Shaping a minibinder against a bacterial ester cyclase

Let's start with a 93-residue helical minibinder and how it sits on its target, an ester cyclase from a Chloroflexia bacterium.

The target: MMQTKDAPATTERGRRKSDRTRAMLSAYLEDLLSGDDFGRHMAEDVTFTTMETGDVTHGRDDVVGLITFMHHQAFDASPVVRTLIVDDGQAALEADFVATHTGEFAGIGPTGRQVSVPYAITYDIEDDSITALRMYMAMTSLVGQLQEG

The starting design: SEEEDERTRELLTLGSVRVSFPPGAALQAKGPNLRRHRRKLRRILREYEEIREGASEEVKEDADKAIENAKRVIKFVEGAMERDREEQRRKRQ

In silico complex, binder last:
Amino acid sequence: MMQTKDAPATTERGRRKSDRTRAMLSAYLEDLLSGDDFGRHMAEDVTFTTMETGDVTHGRDDVVGLITFMHHQAFDASPVVRTLIVDDGQAALEADFVATHTGEFAGIGPTGRQVSVPYAITYDIEDDSITALRMYMAMTSLVGQLQEG
Amino acid sequence: SEEEDERTRELLTLGSVRVSFPPGAALQAKGPNLRRHRRKLRRILREYEEIREGASEEVKEDADKAIENAKRVIKFVEGAMERDREEQRRKRQ
Repeated sequence: MMQTKDAPATTERGRRKSDRTRAMLSAYLEDLLSGDDFGRHMAEDVTFTTMETGDVTHGRDDVVGLITFMHHQAFDASPVVRTLIVDDGQAALEADFVATHTGEFAGIGPTGRQVSVPYAITYDIEDDSITALRMYMAMTSLVGQLQEG
Repeated sequence: SEEEDERTRELLTLGSVRVSFPPGAALQAKGPNLRRHRRKLRRILREYEEIREGASEEVKEDADKAIENAKRVIKFVEGAMERDREEQRRKRQ
């Protein structure tokens, strides 16, 4: 990349912050996948927005509850990460929601069907904590896969 | 029309997704958050009832299932609210 007149100090500080952000997100994803306390990486007033519907879930307890519901209660999920891009104060994840339908979701009792739906999440990050998640996922496709059986 | 029926099914499906999230959050929710969840669910139920009013016979059964599910989820959240109120009463004694 082309060098700037402020590059050495600014670039190094930016690199260190971006490295810490990536380390935090990696720990968050590891906690989530292993069933550990992934909420420890979130701000108390974090928001989770379901972009397809515009619904916002407010607060760490409710956001943790929502994510736990999707990964461990309605589904037994093992998401497959495709891409993780991290920048200063921001990140983007591209993944597949790969899961088995094990609990009630969208009025549909457990079918045992396996689903795979691609999705993306963007993150706002401040002081090494997630302050916002925005999920881009076609939930109608998810429901459609449950109804194919 | 088939286009109108497809649009109706999409709205019902999205609503069914929306009503699933408050029960998940309610596992950890207390007082004020439970009331917020109930308000949101009641809004969705009204939306469903409006959708059903204009629905063709082809999709009316789908709308009825969505309404029944929303009512059941509201009842679940109301139960959580009652348990929370009872717990608060015991703490004051």

Every structure and effect on binding here is computed, not measured.

The binder's first helix makes most of the contact. Its Thr13, Leu14 and Val17 rest on a target surface that includes Glu52, Phe105, Met139 and Thr140. Binder Ser20 hydrogen-bonds to the backbone of target Ala106, and binder Phe21 settles among the target's Thr50, Leu66, Met70 and Met139. Binder Arg18 and Lys40 both form salt bridges with target Asp55, and binder Arg72 forms one with target Glu104.

Each variant makes its swaps in the current lead, the best binder so far.

1. If Arg18Lys + Lys40Leu is made, the binder is predicted to bind far worse. Both salt bridges to target Asp55 are altered at once, and the variant cannot be placed reliably. Lysine keeps a charge but offers fewer hydrogen bonds than arginine, while leucine has no charge. We can't apportion the blame.

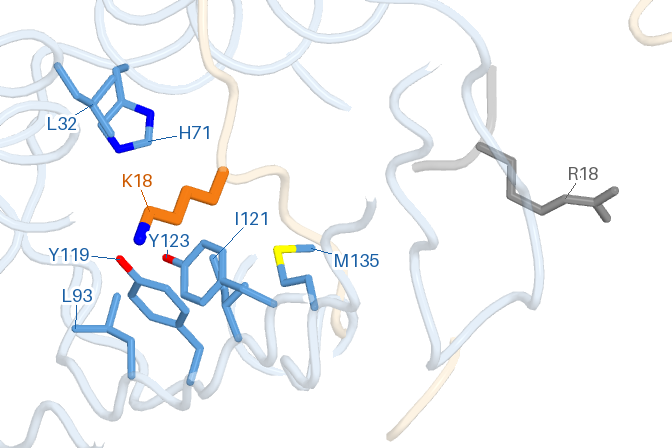
Arg18Lys, overlaid on the earlier pose, with the old side chain gray, the new one orange and target residues, including His71, Tyr119 and Met135, blue. Dashes in these pictures mark polar contacts in a single prediction; some don't hold up in repeat predictions, and the text doesn't count them.

2. Applied to the current lead, Leu14His strongly disfavors predicted binding. Leucine, in the first helix, lies against target Glu52 and Thr140; histidine keeps only Thr140. A rigid ring may fit poorly here, and a new contact from binder Leu27 to target Asp62 doesn't compensate.

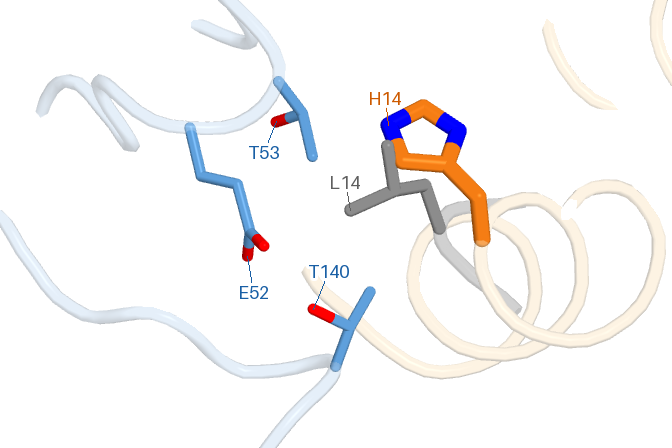
Leu14His with target Glu52, Thr53 and Thr140.

3. In this model, Val17Ile appears to leave binding about the same. Isoleucine keeps valine's contacts with target Phe105 and Met139 and also reaches Thr140 and Val143. There seems to be room for the extra carbon, but no reward.

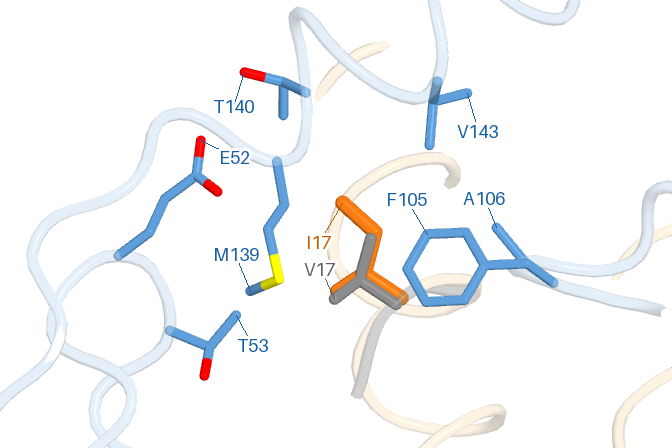
Val17Ile with target Phe105, Met139, Thr140 and Val143.

4. Incorporating Lys40His is not expected to alter affinity. The second helix loses its salt bridge to target Asp55, which histidine only grazes. That bridge looks dispensable, at least with binder Arg18 present.

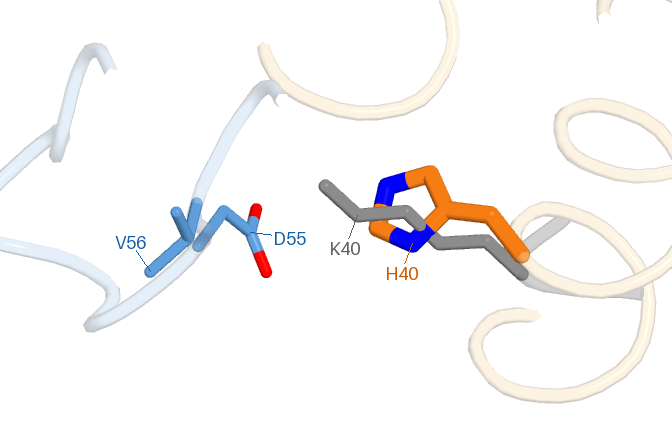
Lys40His with target Asp55 and Val56.

5. With Glu10Ala + Arg18Glu, the binder is predicted to bind worse. Position 10 gives up only a faint touch on target Thr140. Position 18 still meets target Thr53, but now sets a negative charge beside Asp55. Repulsion is the likelier cause, though the swaps aren't separated.

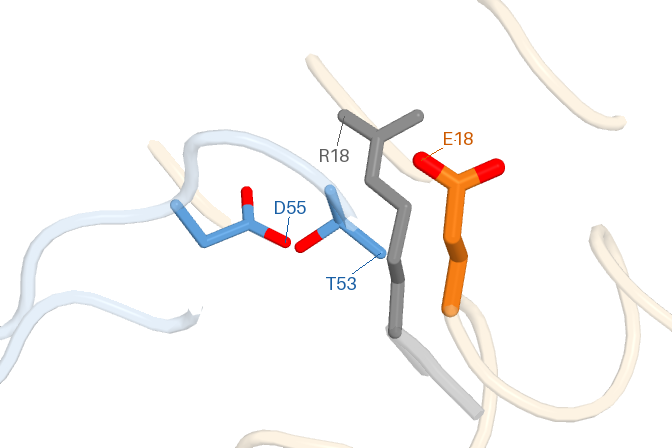
Arg18Glu with target Thr53 and Asp55.

6. Phe21Met + Gln28Arg favors binding in the prediction. Methionine keeps target Leu66 and Met70, trading Thr50 and Met139 for Phe105; its flexibility may suit this greasy patch. Where glutamine merely brushes target Asp61, arginine lies along Val64 and Gly65. Binder Asn33 also reaches target Asp62. Either swap could be responsible, and both enter the current lead.

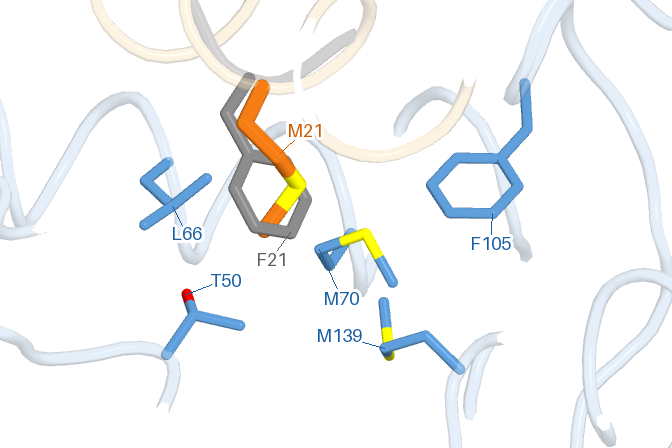
Phe21Met with target Thr50, Leu66, Met70, Phe105 and Met139.

7. In this model, Pro23Tyr + Arg35Pro appears to leave the binder far better at binding. Tyrosine rests against target Phe69, where proline has no lasting contact, and position 35 stays off the target. Aromatic packing and removing a proline from the first helix are plausible reasons, though neither swap is tested alone. Notably, the gain comes even as binder Arg18 loses its bridge to target Asp55. We carry both forward.

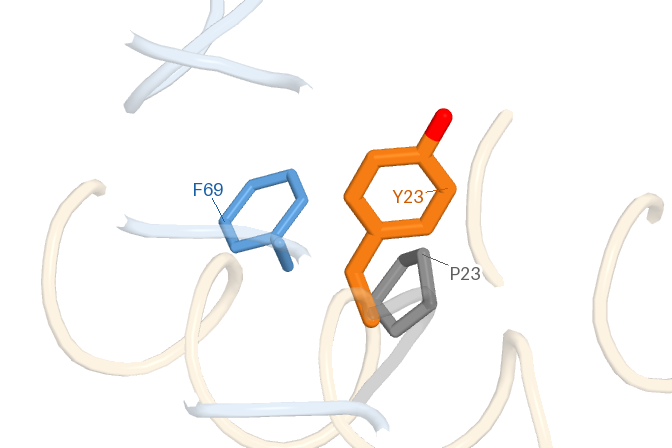
Pro23Tyr with target Phe69.

8. Incorporating Ala29Ser should leave predicted affinity unchanged. This loop residue goes from skimming target Asp62 to hydrogen-bonding with it. Such a bond may only replace one made with water, so we keep alanine.

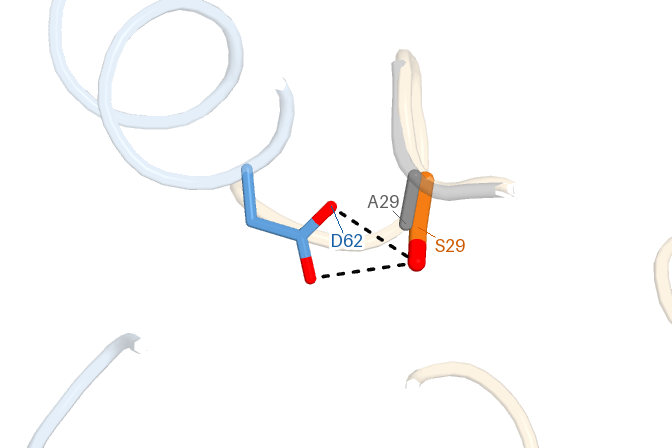
Ala29Ser with target Asp62.

9. If Pro22Ile is made, the binder is expected to bind better. Neither residue holds a contact with the target, so the effect is probably indirect: isoleucine supplies the backbone hydrogen that proline lacks, perhaps steadying the first helix. Binder Leu14, Val17 and Arg18 pick up packing on target Thr53, Phe105 and Asp55, respectively, while contacts with Thr140 fade. This becomes the current lead.

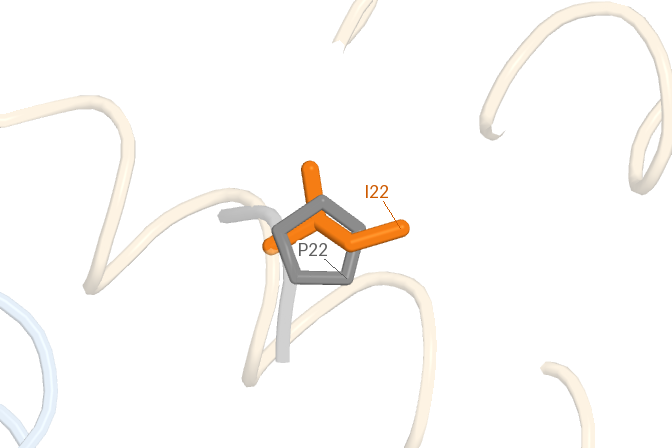
Pro22Ile, with no target residue close enough to draw.

10. Applied to the current lead, Ala25Leu + Arg72Lys disfavors computed binding. Leucine adds target Thr57 to alanine's contact with Asp62, but lysine fails to hold the third helix's salt bridge to target Glu104. Binder Ser20 also slips off target Phe69. The lost bridge is a reasonable suspect, though unproven.

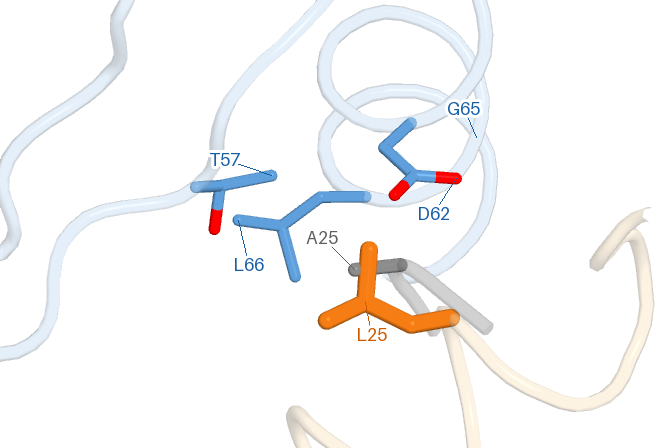
Ala25Leu with target Thr57, Asp62, Gly65 and Leu66.

11. In this model, Asn69Glu makes no real difference to binding. The binder's asparagine, in the third helix, is at the fringe of target Glu104 and Gly107. Glutamate hydrogen-bonds to the Gly107 backbone but brings like charge near Glu104, and the two effects may cancel.

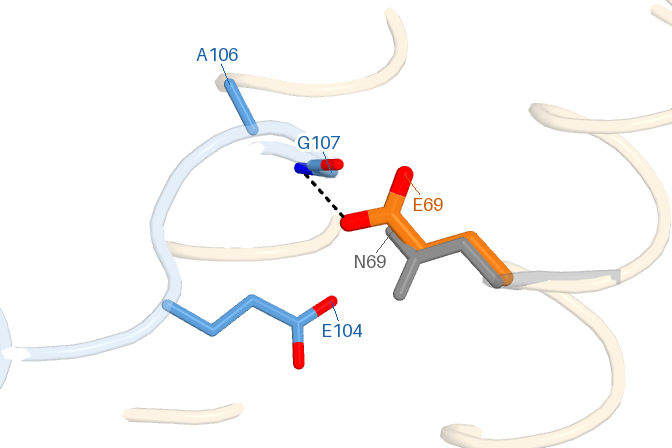
Asn69Glu with target Glu104, Ala106 and Gly107.

12. Incorporating Leu14Gln + Ala29Ile is predicted to reduce affinity. Glutamine keeps target Thr53 but lets go of Glu52, and isoleucine loses alanine's light touch on target Asp62. Either poorer packing at 14 or a bulky residue in the loop could account for it.

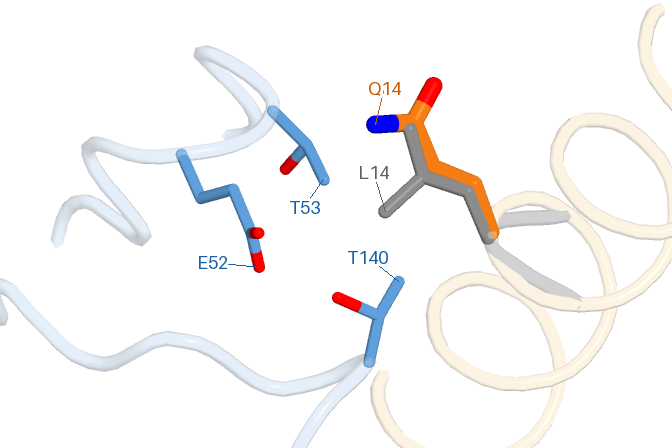
Leu14Gln with target Glu52, Thr53 and Thr140.

13. If Val17Ile is made, now in the current lead, the binder is predicted to bind equally well. Again it adds target Thr140 and Val143 to Phe105 and Met139, while binder Leu14 leaves target Thr53. Touching more residues need not mean a better design.

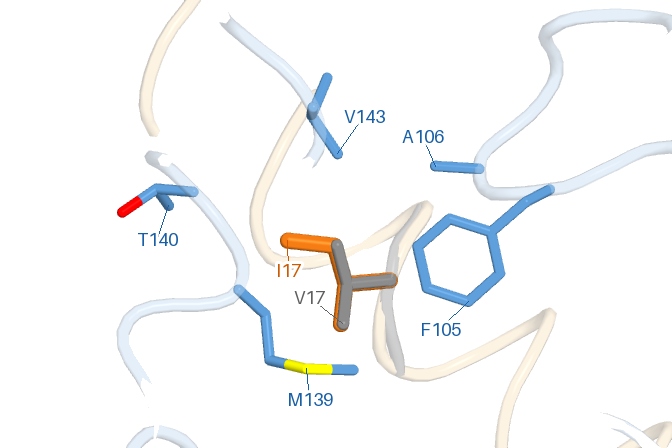
Val17Ile with target Phe105, Ala106, Met139, Thr140 and Val143.

14. His37Tyr + Asn69Val is binding-neutral in the prediction. Tyrosine, in the second helix, preserves histidine's hydrogen bond to target Asp62 and adds packing there, as binder Ala25 and Asn33 lose theirs. Valine stays as peripheral as asparagine. It looks like a reshuffling of contacts.

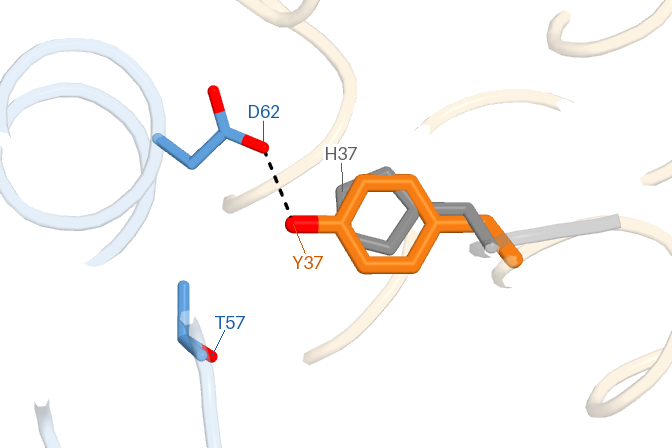
His37Tyr with target Thr57 and Asp62.

15. In this model, Leu14Val + Ala25Tyr appears to leave the binder no better or worse at binding. Valine largely withdraws from target Glu52 and Thr53, while tyrosine spreads beyond Asp62 to Phe48, Thr57, Val63 and Leu66. A loss may offset a gain, or both may be harmless. Position 25, at any rate, can accommodate bulk.

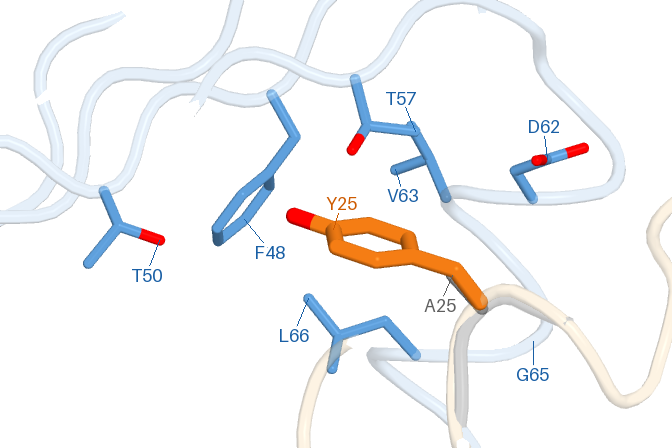
Ala25Tyr with target Phe48, Thr57, Asp62, Val63 and Leu66.

16. Incorporating Leu14Arg is not expected to change affinity. Arginine gives up target Glu52, but lies against Thr53 and hydrogen-bonds to its backbone. So position 14 need not be hydrophobic, and losing Glu52 cannot alone explain the earlier setbacks there.

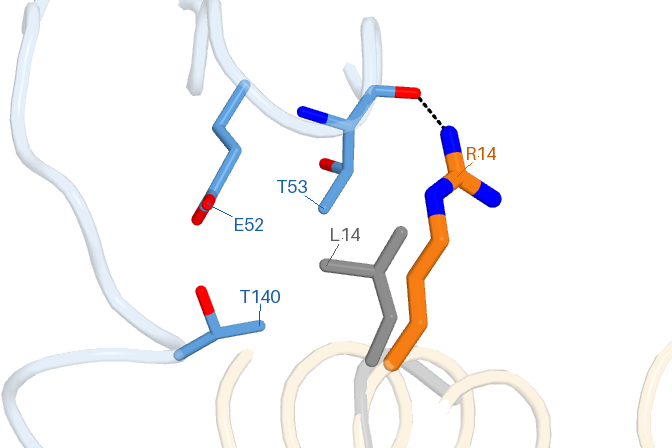
Leu14Arg with target Glu52, Thr53 and Thr140.

17. If Gly24Val is made, the binder is predicted to bind far worse. Glycine sits just off target Gly65, Leu66 and Phe69. Valine presses on Phe69, while binder Tyr23 loses that ring and binder Ser20 loses both it and Phe105. The branched side chain probably wedges the first helix away.

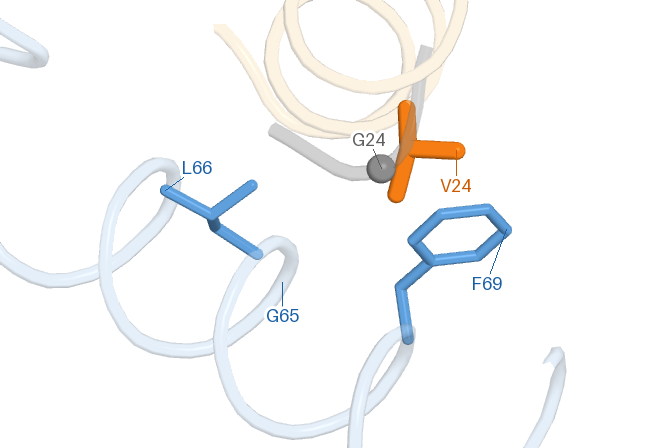
Gly24Val with target Gly65, Leu66 and Phe69.

18. Applied to the current lead, Leu27Gln + Lys40Val leaves computed binding about level. Glutamine exchanges leucine's packing on target Phe69 for a hydrogen bond to Gln73. Valine drops lysine's hydrogen bond to the backbone of target Val56. Both positions seem forgiving, and the current lead stands.

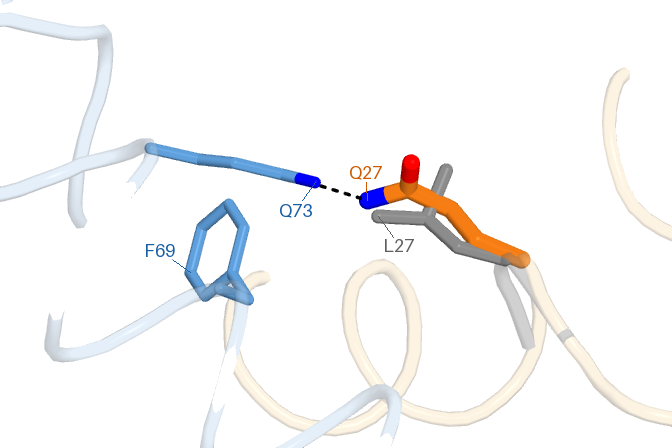
Leu27Gln with target Phe69 and Gln73.

The best design, then, comes from variant 9 and carries Phe21Met + Pro22Ile + Pro23Tyr + Gln28Arg + Arg35Pro. It is predicted to bind far better than the start, with a confidently modelled interface.

Its sequence: SEEEDERTRELLTLGSVRVSMIYGAALRAKGPNLPRHRRKLRRILREYEEIREGASEEVKEDADKAIENAKRVIKFVEGAMERDREEQRRKRQ

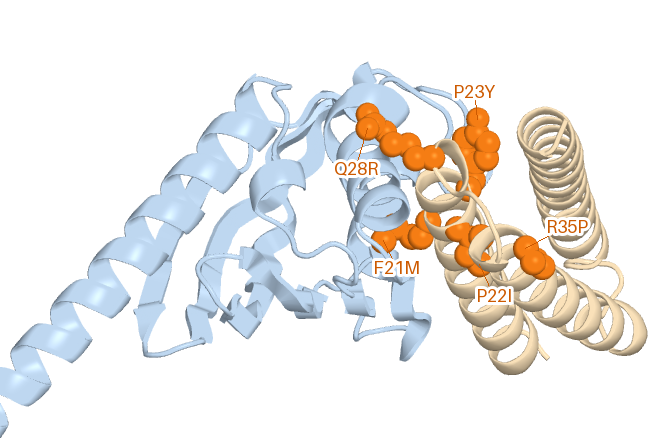
The final complex, target pale blue and binder pale orange, with side chains changed from the start as orange spheres.

So what does this target want? The predictions favor a first helix that lies close against its hydrophobic surface. That means valine or isoleucine at binder position 17 for target Phe105 and Met139, serine at 20 for the Ala106 backbone, methionine at 21 for Leu66 and Met70, and tyrosine at 23 for Phe69. Glycine at 24 appears to allow that close approach, and isoleucine is preferred to proline at 22. Remember that Met21 shares its credit with Arg28, and Tyr23 with Pro35.

Around this core, the favored design meets the target's acidic residues with positive or hydrogen-bonding partners: binder Arg18 at Asp55, Arg28 near Asp61, Asn33 and His37 at Asp62, and Arg72 at Glu104. Binder position 14 takes leucine or arginine, and positions 25, 27, 40 and 69 show some latitude.

The predictions argue most clearly against valine at 24 and histidine at 14. On the weaker evidence of paired swaps, they also discourage replacing Arg18 or Arg72, especially with an acid beside target Asp55. And an extra contact at the rim is not, by itself, a reason to expect tighter binding.